User: The target is a Dabb family protein from an Acidimicrobiales bacterium.

Target sequence: MAIRHVVCFKFVDDVDPASVEALRDALAELGASLGEVLTYELGRDVGANAASWDFAVSATFGDAAGYLSYRDNPRHQEIISEMVNPITAERVSVQFEL

Starting binder: MSLDERQYRALERYIRKRYERFLERARERGMSKEEARAAFEKMMRKLRSHVRWNVRQLGEDSPSVSPDALEELERRLFELLEEYVRLFEEELNQ

Predicted complex (target, then binder):
Amino acid sequence: MAIRHVVCFKFVDDVDPASVEALRDALAELGASLGEVLTYELGRDVGANAASWDFAVSATFGDAAGYLSYRDNPRHQEIISEMVNPITAERVSVQFEL
Amino acid sequence: MSLDERQYRALERYIRKRYERFLERARERGMSKEEARAAFEKMMRKLRSHVRWNVRQLGEDSPSVSPDALEELERRLFELLEEYVRLFEEELNQ
């Protein structure tokens, strides 16, 4: 069954905008490079609601195995540990069937 | 390079930039020693919490990183934070 993965990030205070742009580019490049990724959409919050978090990724996969392959991908792991988590205060995600 | 070493380097850079920015802000605002110490302690509480969160996330994100490696990473990062405490005390005494 097809899977949608959604993750939202709340960044640390005073996050460097260049760091956010670098992580956006790295994730977009990764998403575009992986055959198991069917769609990959990401971006900064547009500022419409004060309670909204700062950044999100929404991606789809043909099945759960595709999602797990993406999750466990070495470059994905590097991006998360090196670029995402150091500037992130909170992170939440869900994976659901389409 | 291993994921724990990558995270160490990224957090070291983050911590260093936070400390440098803190010192700049403290000087620009003309903080008293008492004000600077209180602000520094608040920043350090946040940095310690951030370190713990990052190490936990590494373990959850990457099960292949051993518990021993995670423990050592956390130890190294807390040791680094204690060096910044010493540096700050030296700065206050100038």

Model: All structures and effects here are model-based predictions, untested by experiment.

User: With the starting binder as the template, does Q7R+Y14H retain less affinity?

Model: Yes, it is predicted to retain far less. On the binder's first helix, Y14 rests against target V12, while Q7 grazes target S81 and N85. Histidine may cover the valine less well, but the variant has no reliable placement, so its contacts are unknown.

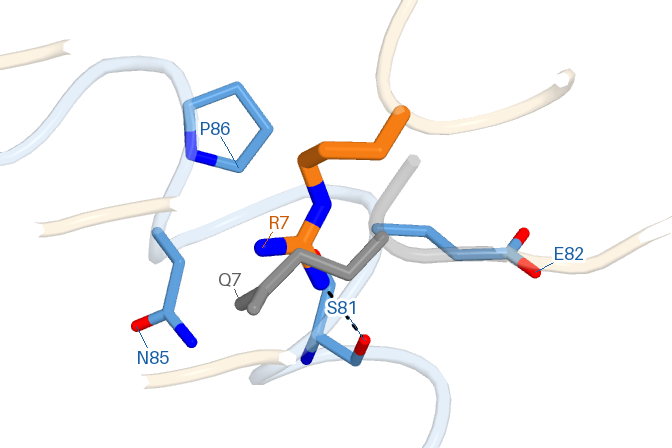
Q7R is shown with the old side chain gray, the new one orange, and target S81, E82, N85 and P86 blue. In every panel, a dashed line is a polar contact in that particular model; the discussion ignores those that don't recur across predictions.

User: Does R21Q+L58I bring about stronger binding than the template's?

Model: No, predicted binding weakens sharply, leaving no trustworthy pose. Binder R21, on the first helix, hydrogen-bonds to the backbone of target D14; L58, on the second, brushes target S81. The shorter glutamine may miss that backbone, though either edit could be responsible.

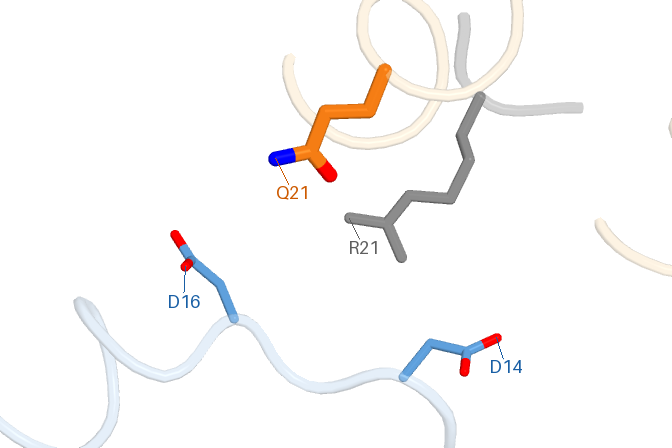
R21Q appears with target D14 and D16.

User: Any binding penalty from L3R+D61Y?

Model: Yes, a large predicted penalty. First-helix L3 lies against target Q77 and E78. Second-helix D61 hydrogen-bonds to target N85 and forms a salt bridge with target R91. The new contacts are uncertain, but tyrosine lacks the negative charge that bridge needs.

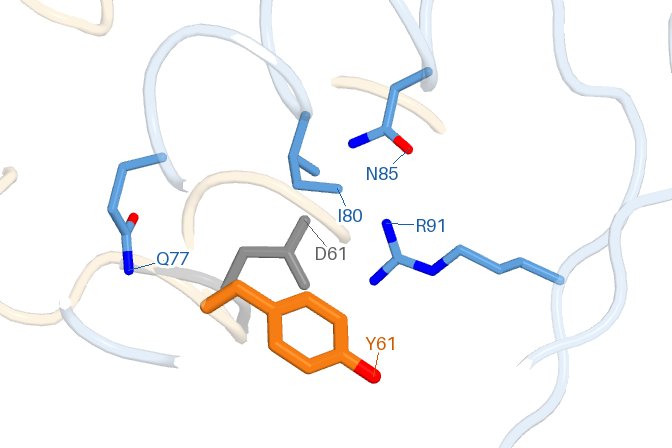
D61Y is overlaid on the template's pose beside target Q77, I80, N85 and R91.

User: I'm thinking about L3F+W53Q. Worth it?

Model: Probably not; binding is predicted to fall steeply. Binder W53, on the second helix, spreads across target N85, T88, E90 and R91. Glutamine offers less surface, and phenylalanine may fit L3's spot poorly, though no dependable pose confirms either idea.

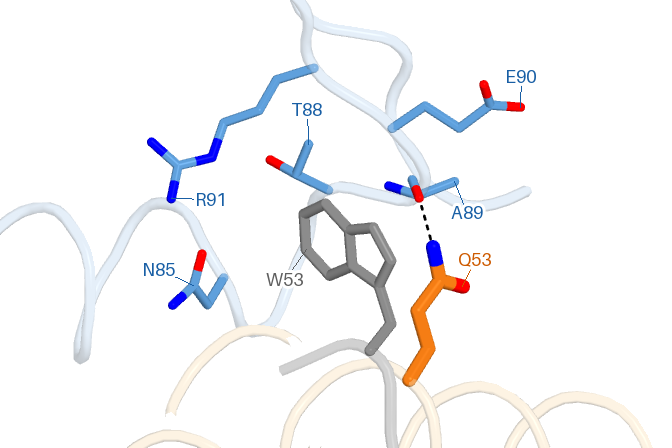
W53Q is shown with target N85, T88, E90 and R91.

User: Would swapping the template for R6N+R13Y improve our hit?

Model: No, a major setback is predicted. On the first helix, R6 forms salt bridges with target E78 and E82, and R13 skims the latter. The variant cannot be placed reliably, perhaps because both edits remove positive charge facing this acidic target helix.

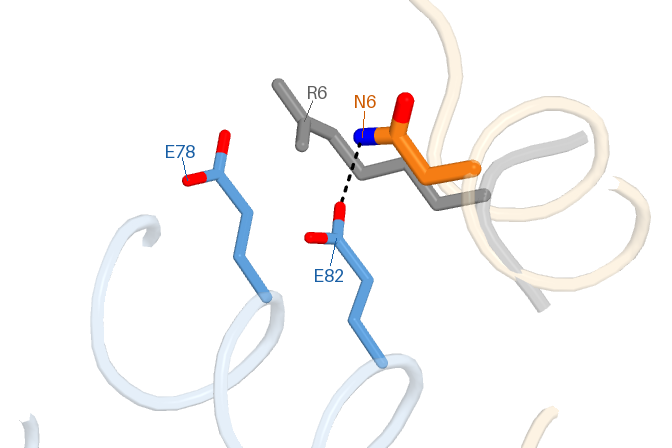
R6N appears beside target E78 and E82.

User: Does R6E+R13K retain less affinity than the template?

Model: Yes, far less is expected, and the pose is uncertain. Lysine preserves the charge at binder position 13, but glutamate at 6 would plausibly repel target E78 and E82, which arginine attracts.

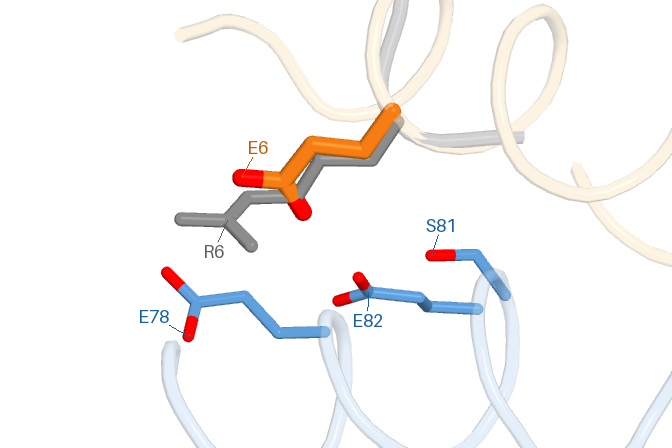
R6E is overlaid on the template's pose near target E78, S81 and E82.

User: Does R21K+N54Q bring about stronger binding?

Model: No, modelled binding weakens greatly. Second-helix N54 nestles against target N85 and hydrogen-bonds to its backbone, as R21 does to the backbone of target D14. Both edits keep similar chemistry but alter reach, which may spoil those bonds. No credible pose emerges.

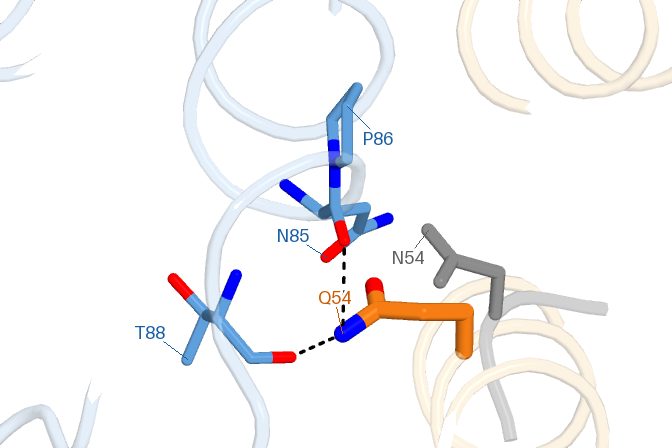
N54Q is shown with target N85, P86 and T88.

User: Any binding penalty from R6Q+Q7K?

Model: Yes, a heavy one is predicted, with the new contacts unresolved. Glutamine cannot reproduce R6's salt bridges to target E78 and E82. Putting a positive charge next door, at the lightly engaged binder position 7, apparently does not compensate.

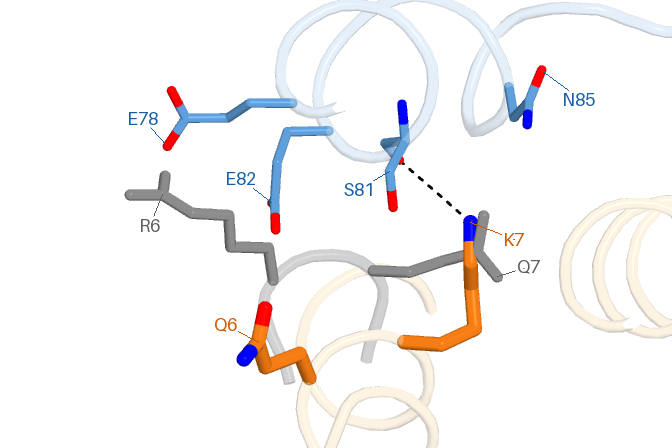
R6Q+Q7K appears with target E78, S81, E82 and N85.

User: Is K17M+D61E worth a try?

Model: Probably not; a large drop in binding is predicted, without a settled pose. First-helix K17 only grazes target D16. Glutamate keeps binder D61's charge, but its extra length may misalign it with target N85 and R91.

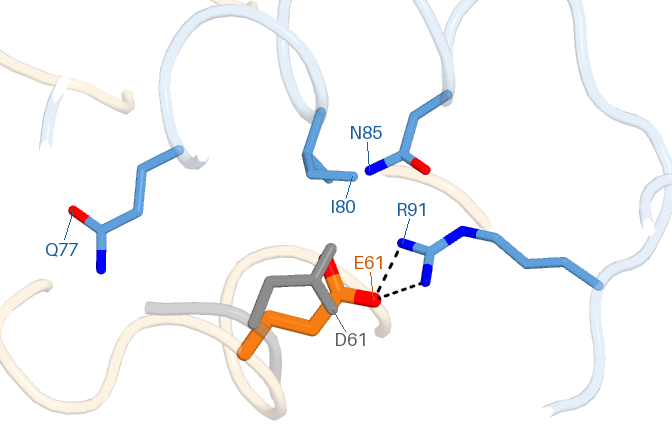
D61E is shown near target Q77, I80, N85 and R91.

User: Would switching to L3Y+L58F improve our hit?

Model: No, it is a severe predicted setback. Binder L3 leans on target Q77 and E78, while L58 hardly reaches target S81. Aromatic rings may be too bulky here, although the variant's placement is too uncertain to tell.

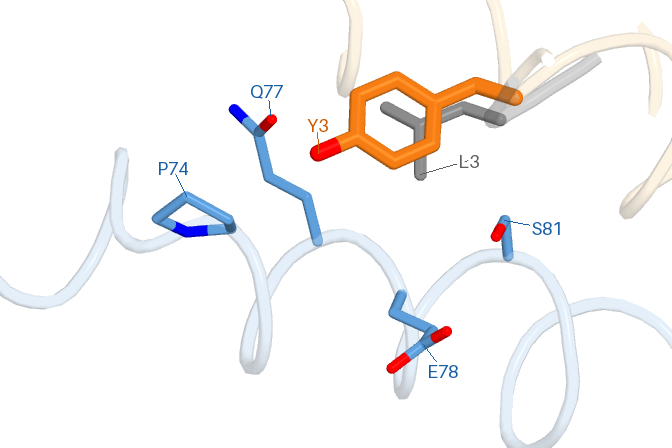
L3Y appears with target P74, Q77, E78 and S81.

User: Does A10H+W53Y retain less affinity?

Model: Yes, much less in the prediction, which gives no reliable pose. First-helix A10 sits against target E82 and P86, where histidine may not fit. Tyrosine also shrinks the ring that binder W53 lays over target N85 and T88. The starting binder remains the template.

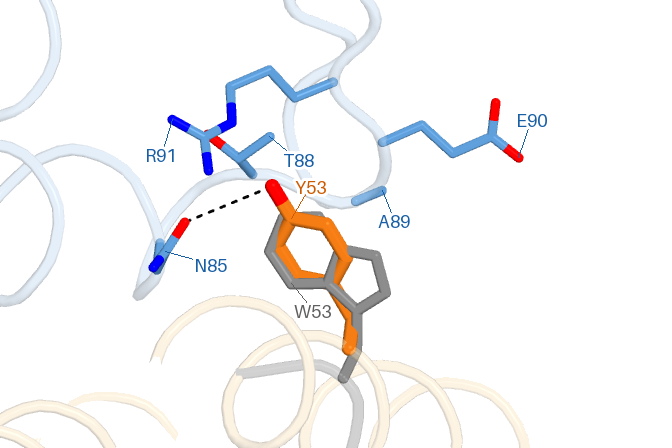
W53Y is shown with target N85, T88, E90 and R91.

User: Does K17H+Q57M bring about stronger binding?

Model: Yes, stronger binding is predicted, and this becomes the template. Where K17 brushes target D16, H17 hydrogen-bonds to the backbone of target D14. On the second helix, M57 gives up Q57's hydrogen bond to target R91 and only skims target N85 and R91.

Binder Y14 also gains a hydrogen bond to the backbone of target D13, while binder R18 forms a salt bridge with that aspartate and rests on target D14. A better hold on this loop may outweigh the lost bond, but neither edit can be credited alone.

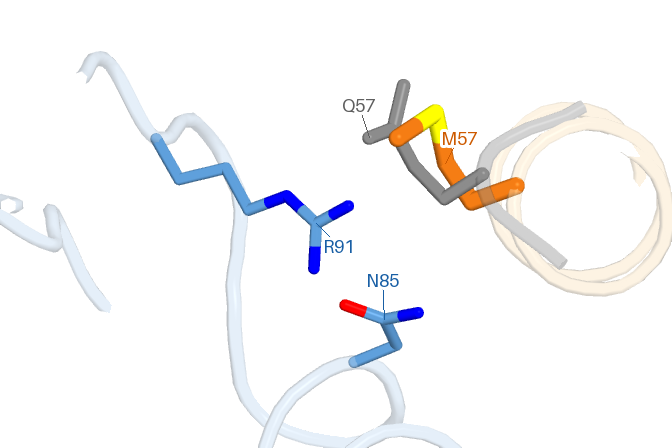
Q57M appears beside target N85 and R91.

User: Any binding penalty from adding N54I+L58F?

Model: Yes, a large computed penalty, with no dependable pose. Isoleucine's side chain cannot make N54's hydrogen bond to the backbone of target N85. Phenylalanine adds bulk near target S81, as in its earlier round, and may share the blame.

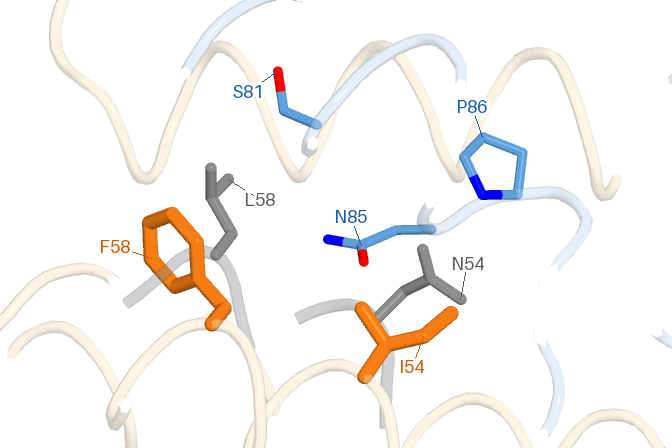
N54I+L58F is shown with target S81, N85 and P86.

User: I'm considering Q7S+A10G. Worth it?

Model: Probably, yes. A gain in binding is predicted, so both edits join the template. Q7, by now hydrogen-bonded to the backbone of target S81, becomes a serine that just grazes it. G10 has only slight contact with target E82 and P86, where alanine sits snugly.

Elsewhere, binder R9 gains a salt bridge with target E82, and H17 settles against target D16. Binder R18 loses its bridge to target D13, and binder H50 its packing against target P86. Smaller side chains may let the first helix seat better, but these mixed changes do not clearly explain the gain.

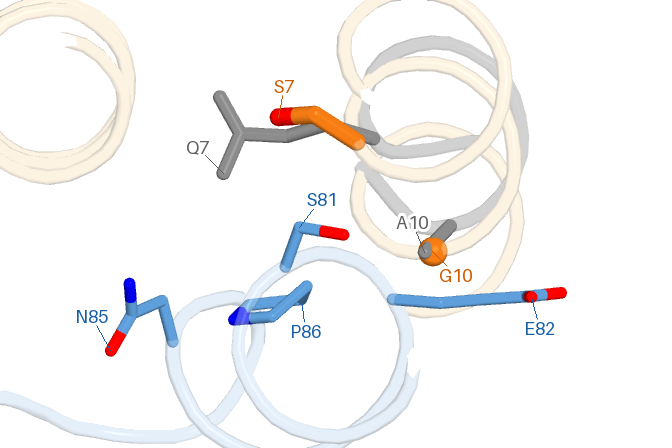
Q7S+A10G appears with target S81, E82, N85 and P86.

User: Would swapping this template for R9Q+R18Y improve our hit?

Model: No, a major setback is expected. On the first helix, Q9 loses R9's salt bridge with target E82. R18 lies against target D13 and D14, pairing with the latter's charge, whereas Y18 merely brushes D13. That target residue also loses its hydrogen bond from binder Y14 and its salt bridge with binder K46. New packing, of binder R13 on target E82 and Y14 on target P86, seems a poor substitute.

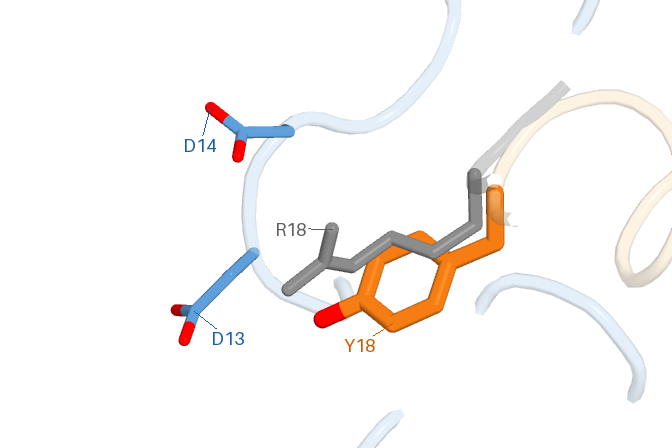
R18Y is shown beside target D13 and D14.

User: Does L3V+R18H retain less affinity than the template?

Model: Yes, far less is predicted, and its placement is unclear. Valine may fall short of target Q77 and E78, which leucine reaches. Histidine, shorter than arginine and mostly neutral, is unlikely to keep the salt bridge with target D14.

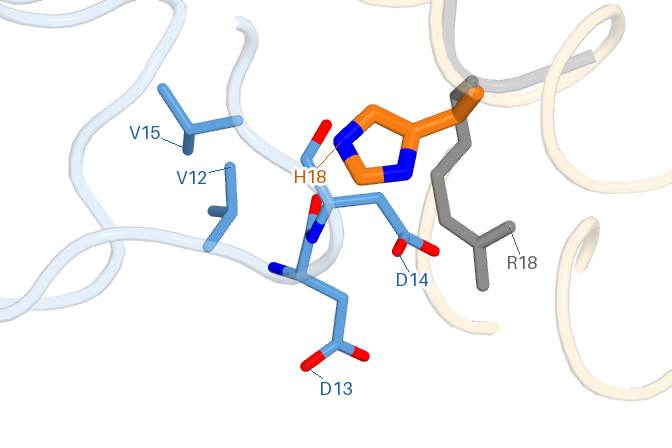
R18H is overlaid on the template's pose near target V12, D13, D14 and V15.

User: Does Y14L+W53Y bring about stronger binding?

Model: No, predicted binding weakens. Y14 covers target V12 and bonds to the backbone of target D13; L14 only skims target V12, P86 and I87. Y53 trades tryptophan's packing against target N85 and T88 for glancing contact with target T88 and A89. Binder R18 also stops resting on target D13 and D14. Both smaller side chains seem to fill their sites less well.

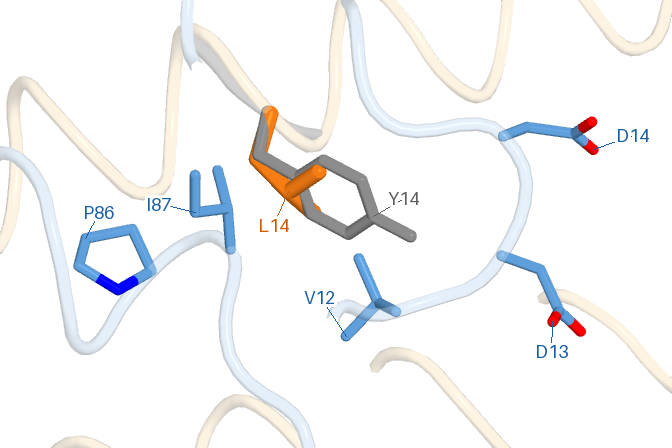
Y14L appears with target V12, D13, D14, P86 and I87.

User: Any binding penalty from R9K+N54M?

Model: Yes, a penalty is predicted, so the template stands. K9 keeps the salt bridge with target E82 and adds packing there. M54 lies against target N85 and P86 but loses asparagine's backbone hydrogen bond. That loss is a plausible cause, since other contacts grow: binder L3 and S7 engage target S81, and Y14 meets target I87.

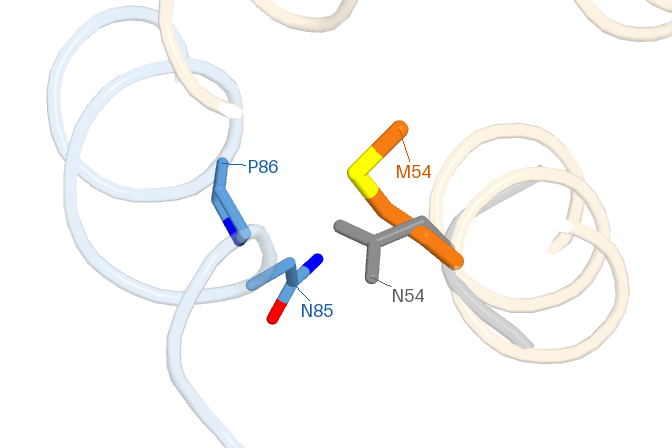
N54M is shown with target N85 and P86.

User: Which design comes out best, and what does this target want?

Model: The best carries Q7S+A10G+K17H+Q57M. It is predicted to bind far better than the starting binder, with a confidently modelled interface.

Final binder: MSLDERSYRGLERYIRHRYERFLERARERGMSKEEARAAFEKMMRKLRSHVRWNVRMLGEDSPSVSPDALEELERRLFELLEEYVRLFEEELNQ

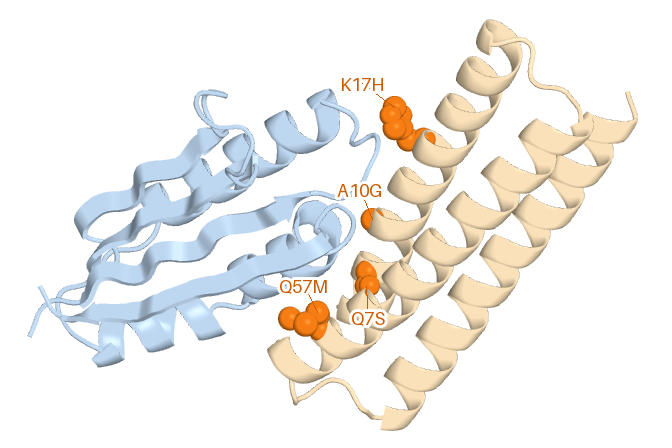
The final complex shows the target in pale blue and the binder in pale orange, with side chains changed from the start as orange spheres.

The predictions favor positive side chains facing the target's acidic patches: binder R6 and R9 at the helix bearing E78 and E82, and binder R18, R25 and K46 at the loop bearing D13 and D14. Conversely, binder D61 offers a short acidic side chain to target R91.

They also favor hydrogen bonds to the target's loop backbone, from binder Y14, H17, H50 and N54 to target D13, D14, P86 and N85, respectively. Packing comes from leucines and aromatic rings: binder L3 on target Q77 and E78, L11 on target P86, Y14 on target V12, and W53 on target N85 and T88. Small residues are preferred at binder positions 7 and 10.

In the binder, the predictions disfavor removing the charge at 6 or 18, shrinking the rings at 14 or 53, and replacing L3, N54 or D61. Because every round pairs its edits, each single-position preference remains an inference.